# A minibinder against dTTP/UTP pyrophosphatase

The target is dTTP/UTP pyrophosphatase, an enzyme that hydrolyses nucleoside triphosphates. The site consists mostly of loops, which present exposed backbone and a mixture of charged and nonpolar side chains to a helical, 76-residue minibinder.

Target sequence: MSDATLAADPPRLYLASASPRRRELLLQIGLTHTVLRVPAPPGEDEPQHPGEAACDYVRRTARDKAERGQAWLHSQQLPDLPLLAADTTVILDGIVLGKPADRADALRMLAALSGREHEVHAAVALCHQGRLYEDVSITRVRMRALEQAELQRYCDSGEPYGKAGAYGIQGLAGAFVSHIAGSYTGVMGLPIYETAALLRSAGIAVP

Starting binder sequence: MLEIMYEGLKELLENDSDDEEDNEESILEFSEENKFTEWQHEIFRRAFYIGLYVVKKGDFEKALEEALELLEKNGI

The predicted pose of the binder on its target:
């Protein structure tokens, strides 16, 4: 694909995420976009507040990303397009399993998920014309019992890193998932049903 | 393709950031500049993370070796 083709389709929105899956999913539904790298204050990985429920945490994180991105756009006098942010987390027994810090942490997370059902919460937030639109997709995911050798091979594949809960459902870990109830695109990182609904509510055609 | 990815991994791992989003942005920029397919981008990203955690243990040469092995294992 040539650069001229990309230049001929101006972006319809900003995406405040570097996630390739979120980019892919937006393009899948015809939403050309520009990735917006918003400078973060020190400690940008916003910690969960004391006593904050996991479901509230994911909503707040997505909203904060969208609001910070909108403030950044204004400070840089960039074109005023809709801005989309998202956050995805894996929740087991009410506890957030974020992105693994290293291989040992990935193994720990996967061992905890093995043979059990967990929830994936995928929050989306859209800023457009001074309004904030929000939604959360909740999916129940069941993994079969996993042997230690399988977990080791998976962690050596490189796939778990940078991903909440140390896995990606559309990749190699798809072989671990025996059942889902909800949104598989939400588990991938951007629930496109909810995203499209927010965009339509904001007056943006999807497709 | 292997040489392009190897040089990219070498540069990115030498200049890795403690901020994961900075690393993800750099990976994406390199992939776009070199017109990687979605699969090439994914394998490149996996190779980066395999190398990253070896670099953090202080062995840059081994990090590049393991990242390169992952590229070759996936047919790059």
């Amino acid at each position: 694909m040539s650069d001229a083709t990309l230049a001929a389709d101006p972006p319809r929105l900003y995406l405040a995420s570097a996630s390739p899956r979120r980019r892919e999913l937006l393009l899948q539904i015809g939403l050309t976009h520009t990735v917006l790298r918003v400078p973060a204050p020190p400690g940008e990985d916003e910690p969960q507040h004391p006593g904050e429920a996991a479901c509230d945490y994911v909503r707040r994180t997505a909203r904060d990303k969208a609001e910070r991105g909108q403030a950044w756009l204004h400070s840089q006098q960039l074109p005023d397009l809709p801005l989309l942010a998202a956050d995805t987390t894996v929740i087991l027994d009410g506890i957030v399993l974020g992105k693994p810090a290293d291989r040992a942490d990935a193994l720990r997370m996967l061992a905890a998920l093995s043979g059990r059902e967990h929830e994936v919460h995928a929050a989306v937030a859209l800023c457009h014309q001074g309004r904030l639109y929000e939604d959360v997709s909740i999916t129940r995911v069941r993994m079969r019992a996993l042997e230690q050798a399988e977990l080791q091979r998976y962690c050596d594949s490189g796939e778990p890193y940078g991903k909440a809960g140390a896995y990606g459902i559309q990749g190699l870990a798809g072989a671990f998932v025996s059942h889902i109830a909800g949104s598989y695109t939400g588990v991938m990182g951007l629930p496109i049903y909810e995203t499209a609904a927010l965009l339509r509510s904001a007056g943006i055609a999807v497709p | 393709m292997l040489e392009i990815m190897y040089e990219g991994l070498k540069e990115l791992l030498e200049n890795d950031s403690d901020d994961e989003e900075d690393n993800e942005e750099s990976i994406l920029e390199f992939s776009e500049e070199n017109k990687f397919t979605e699969w090439q981008h994914e394998i490149f990203r996996r190779a980066f993370y395999i190398g990253l955690y070896v670099v953090k243990k202080g062995d840059f040469e081994k990090a590049l070796e393991e990242a390169l092995e992952l590229l070759e294992k996936n047919g790059i």

The binder's second helix lies against target Arg23 and Arg37, while its third runs along the target stretch from Asp156 to Lys163. All structures and outcomes here are computed from a structural model, so they are plausible but untested predictions. Each mutant is compared with the parent sequence, the best design up to that point.

## 1. E42M

E42M gives a large predicted loss. Binder Glu42, in the third helix, forms a salt bridge with target Lys163, despite sitting near the acidic Glu159. Methionine cannot keep that pairing, which may explain the loss, but the mutant cannot be placed reliably on the target.

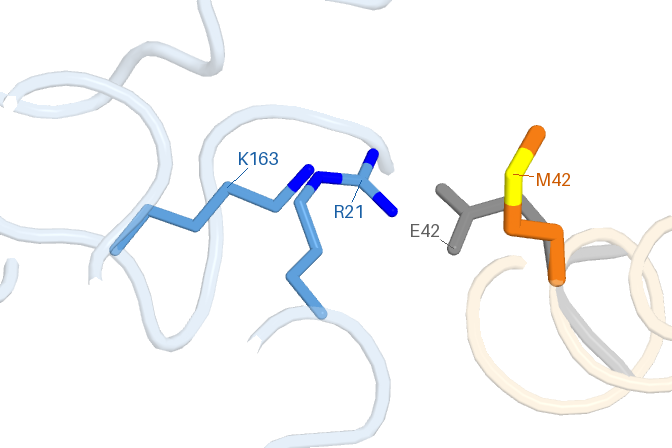
E42M laid onto the parent's pose, with the old side chain in gray, the new one in orange and target Arg21 and Lys163 in blue. Throughout, dashed lines are the polar contacts of just the one model drawn; the text goes by what most predictions agree on, which may be fewer bonds.

## 2. Y53L

With Y53L, the modelled interaction gets much stronger. Binder Tyr53, in the third helix, rests against target Ala101, Asp102 and Tyr161, and leucine keeps the last two contacts. Elsewhere, binder Glu20 gains a salt bridge to target Lys99. The smaller side chain may let the binder settle differently, though its own contacts do not explain the gain. Y53L is carried forward.

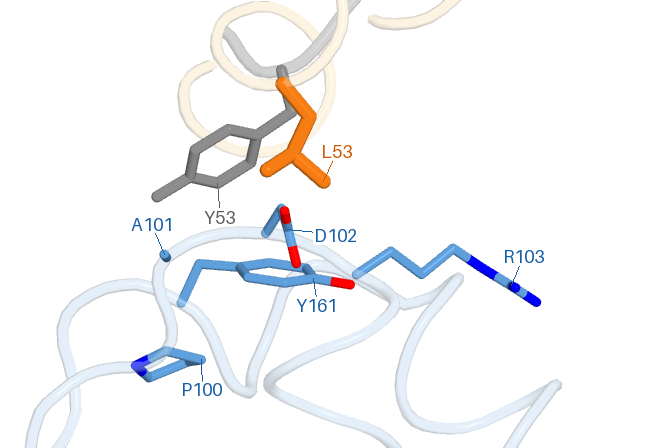
Y53L beside target Ala101, Asp102 and Tyr161.

## 3. E25F

E25F is predicted to boost binding. In the second helix, binder Glu25 touches target Ala18 and pairs with Arg37. Phenylalanine trades that salt bridge for broad contact with target Ser17, Ala18, Val35, Leu36 and Arg37, suggesting that this patch suits a large nonpolar ring. Target Arg37 also gains hydrogen bonds with binder Ser26 and the backbone of binder Asp22. E25F joins the parent sequence.

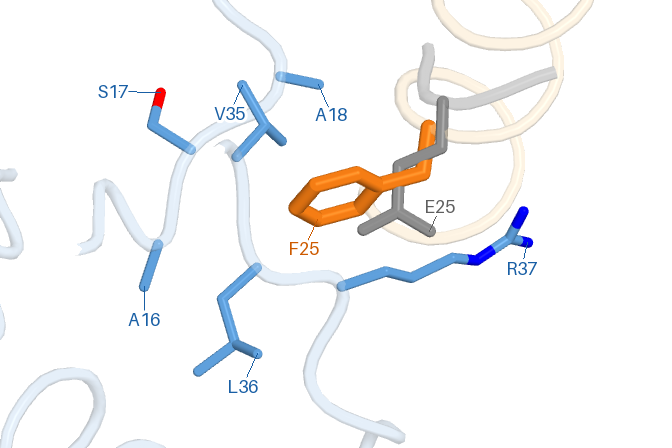
E25F among target Ser17, Ala18, Val35, Leu36 and Arg37.

## 4. R45K/L70K

The modelled interface deteriorates sharply with R45K/L70K. In the parent sequence, binder Arg45, in the third helix, hydrogen-bonds to the backbone of target Tyr161, and binder Leu70, in the fourth, touches target Ser157. The mutant has no dependable placement, so its contacts are unknown and neither lysine can be singled out.

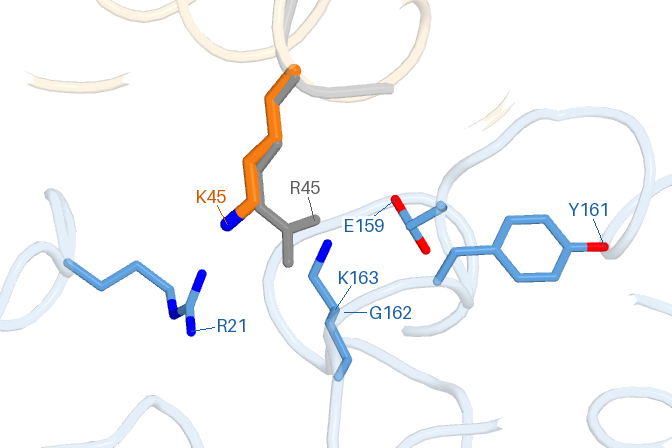
The R45K mutation near target Glu159, Tyr161 and Lys163.

## 5. E24L/R45K

E24L/R45K is predicted to diminish binding greatly. Binder position 24, in the second helix, only grazes the target as either glutamate or leucine. Binder Lys45 lacks arginine's bond to the target Tyr161 backbone and sits near the positive target residues Arg21 and Lys163. That makes R45K the likelier cause, although it is not tested alone.

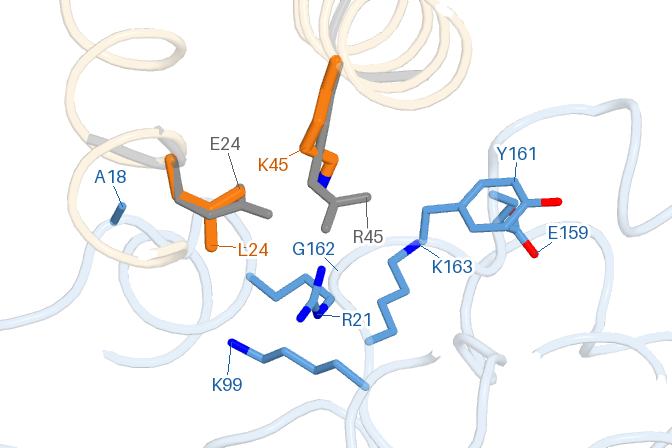
E24L/R45K with target Ala18, Arg21, Lys99, Tyr161 and Lys163.

## 6. F25D/R45Q

F25D/R45Q makes the modelled interaction much weaker. Binder Asp25 forms a salt bridge with target Arg37 but gives up the ring's other contacts, and the bonds from binder Asp22 and Ser26 to that arginine disappear. Binder Gln45 merely brushes target Lys163, with no backbone bond. Either mutation, or both, could be responsible.

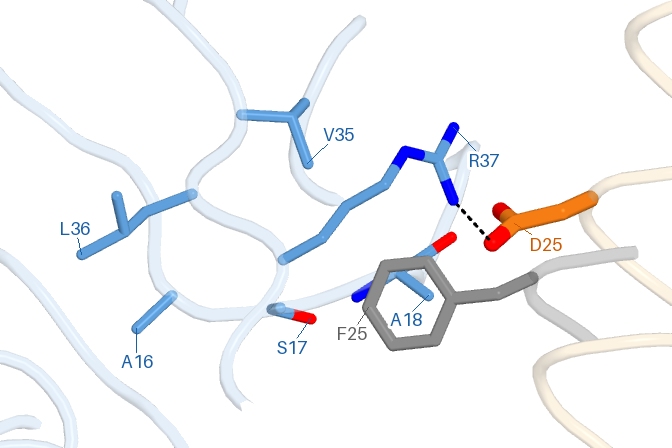
The F25D mutation with target Ala18, Val35 and Arg37.

## 7. D19N/E24D

The modelled interface improves with D19N/E24D. Binder Asp19, in a loop, touches target Ala40 and lies near the negative target Asp45. Neutral asparagine contacts both, plausibly easing repulsion. Binder Asp24 stays peripheral, while binder Arg45 gains a hydrogen bond to the backbone of target Glu159. The two mutations' effects cannot be separated, and both are carried forward.

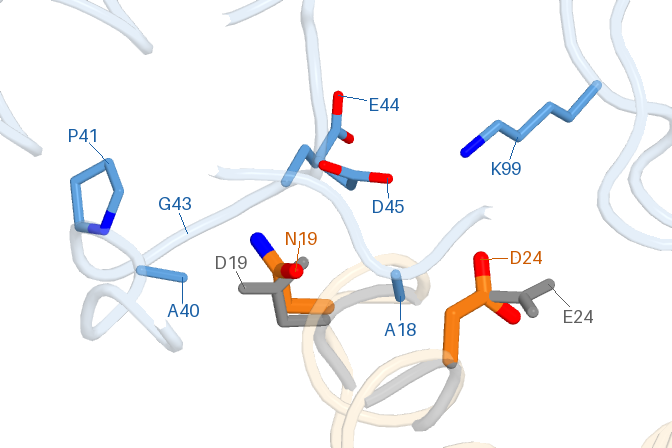
D19N/E24D with target Ala18, Ala40, Asp45 and Lys99.

## 8. R45S

R45S brings a predicted loss. Binder Arg45 bonds to the backbone of both target Glu159 and Tyr161, whereas serine makes no lasting contact. It is probably too short to replace arginine's long reach and multiple hydrogen-bond donors.

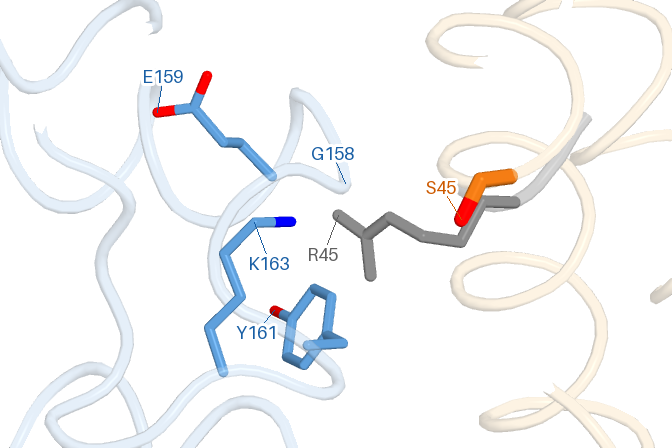
R45S facing target Glu159, Tyr161 and Lys163.

## 9. R45W

With R45W, the modelled interaction gets far weaker. Tryptophan loses both backbone bonds and only skims target Pro20, Tyr161 and Lys163. Bulk appears to be no substitute for arginine's bonding geometry, and the rigid ring may be hard to accommodate.

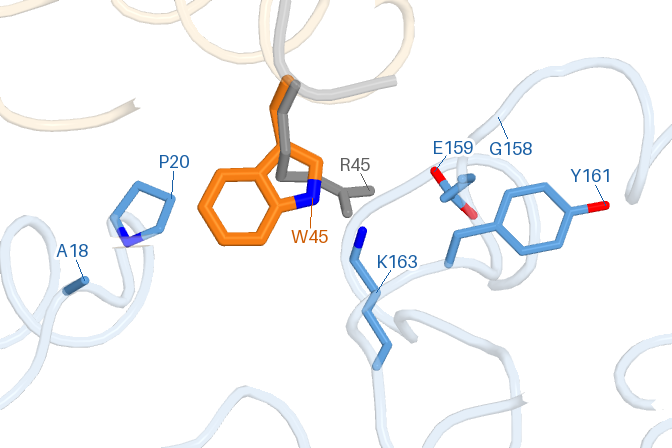
R45W near target Pro20, Tyr161 and Lys163.

## 10. R46Y/L70F

A large predicted loss follows R46Y/L70F. Binder Arg46, in the third helix, lies against target Gly158 and Glu159 and forms a salt bridge with the latter. Tyrosine keeps the packing without the charge pair. At binder position 70, phenylalanine rests on target Ser157, which leucine now hardly reaches. The missing salt bridge is a plausible cause, but this mutant does not isolate it.

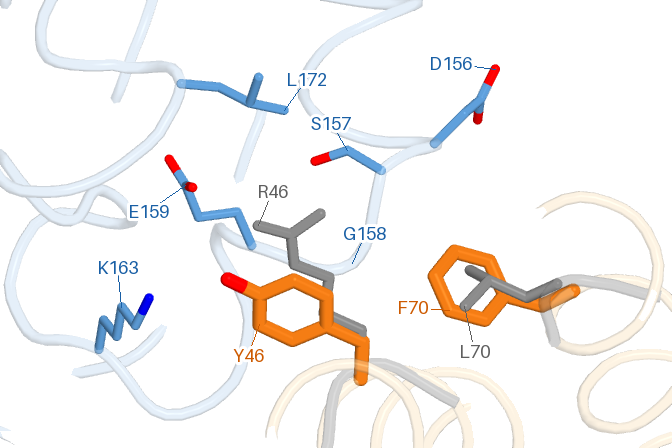
R46Y/L70F along target Ser157, Gly158 and Glu159.

## 11. E20R

E20R leaves predicted binding essentially unchanged. Binder Glu20, in the second helix, sits near the like-charged target Asp45. Arginine instead lies against target Lys99 and bonds to the backbone of Lys99 and Pro100. These favorable-looking contacts bring no clear benefit, and the parent sequence keeps Glu20.

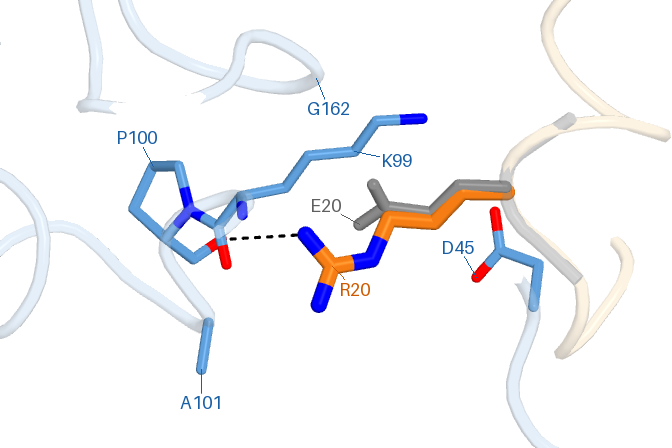
E20R with target Asp45, Lys99 and Pro100.

## 12. R46M

The modelled interface deteriorates severely with R46M. Methionine preserves the packing against target Gly158 and Glu159, but the salt bridge goes, as does the bond from binder Arg45 to the target Glu159 backbone. As with tyrosine, packing alone seems insufficient, which points to arginine's charge as the useful feature.

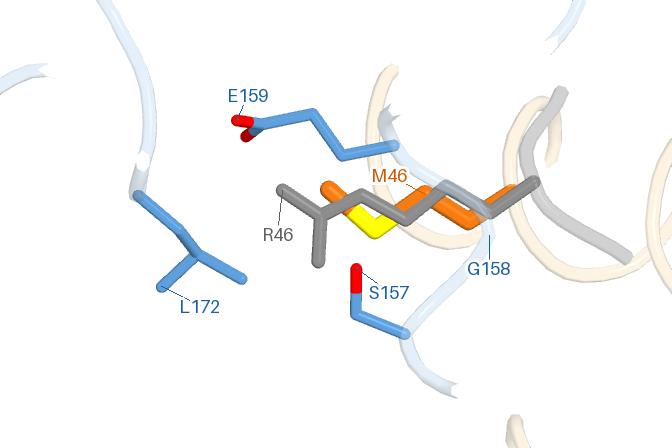
R46M beside target Gly158, Glu159 and Leu172.

## 13. F25D

On its own, F25D is predicted to diminish binding sharply. Of the target patch that phenylalanine covers, aspartate touches only Arg37, and binder Asp22 and Ser26 again lose their hydrogen bonds to it. The ring probably both covers the patch and helps position that arginine.

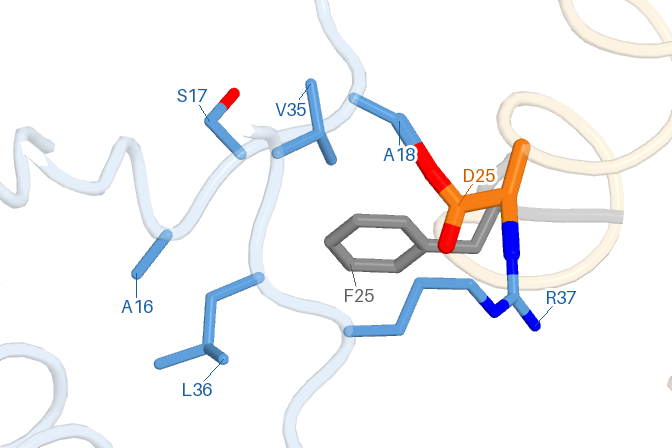
F25D among target Ser17, Ala18, Val35, Leu36 and Arg37.

## 14. D22Q

The modelled interaction stays about the same with D22Q. Binder position 22, in the second helix, keeps its backbone bond to target Arg37, which may be why the swap is tolerated. Glutamine adds hydrogen bonds to target Arg37 and the Val38 backbone without a net gain, so Asp22 is retained.

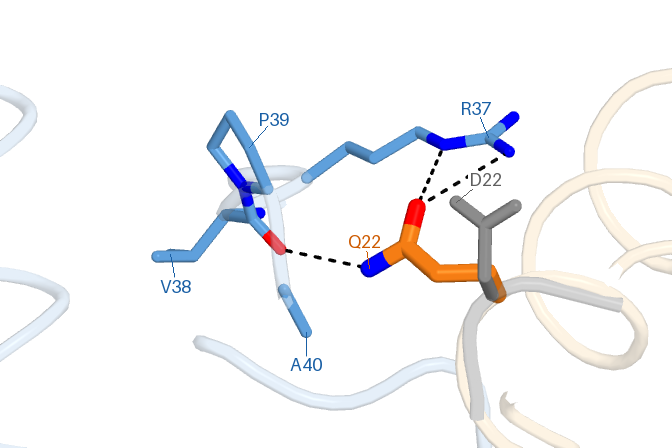
D22Q next to target Arg37 and Val38.

## 15. S26D

S26D produces a large predicted loss. Binder Ser26, in the second helix, hydrogen-bonds to target Arg37, and aspartate replaces this with a salt bridge. However, binder Phe25 loses contact with target Leu36, and binder Asn19 with target Asp45. The larger, charged side chain may disturb the surrounding fit at a cost the new pairing cannot repay.

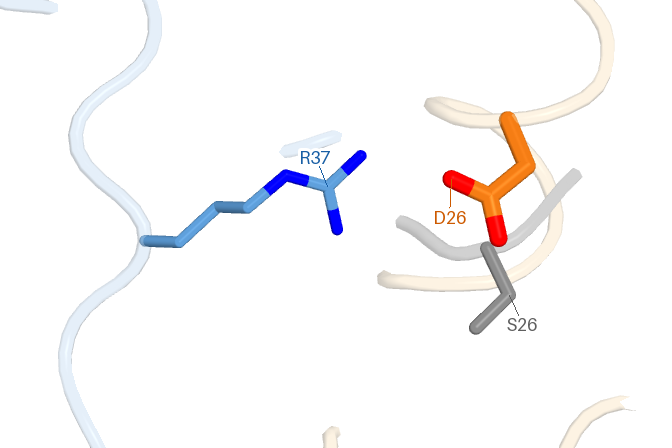
S26D beside target Arg37.

## The best design and what the target wants

The best design overall is mutant 7, which carries D19N/E24D/E25F/Y53L. Its interface is modelled with confidence and shows a large predicted gain over the start.

Final binder sequence: MLEIMYEGLKELLENDSDNEEDNDFSILEFSEENKFTEWQHEIFRRAFYIGLLVVKKGDFEKALEEALELLEKNGI

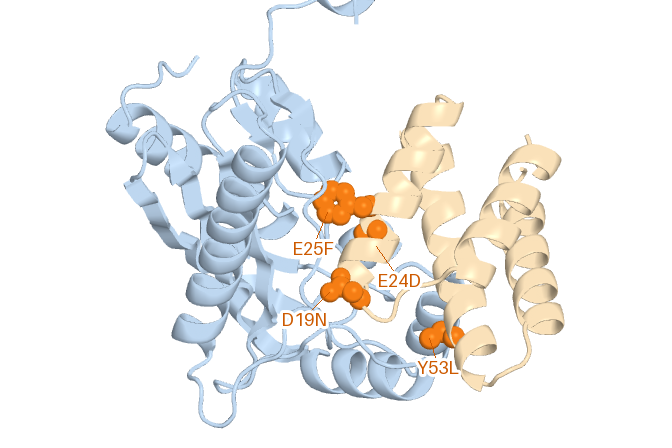
The whole final complex, with the target in pale blue, the binder in pale orange and side chains that differ from the start as orange spheres.

The predictions favor two anchoring regions. On the binder's second helix, they favor a large nonpolar side chain, Phe25, across target Ser17, Ala18 and Val35 to Arg37, with small, neutral Ser26 bonding to that arginine. Acidic residues fare worse at both binder positions, even when they form salt bridges.

On the binder's third helix, they favor Arg45 for reaching the backbone of target Glu159 and Tyr161, and Arg46 for pairing with target Glu159. Every mutant that replaces either arginine shows a predicted loss. Binder position 53 does better with leucine than with bulkier tyrosine, and position 42 with glutamate than with methionine, although its initial salt bridge is not evident in the final model.

At the margins, the predictions favor binder Asn19 and Asp24 as a pair, perhaps because position 19 is then neutral beside target Asp45. Binder positions 20 and 22 tolerate the substitutions tried, but extra hydrogen bonds there bring no predicted gain.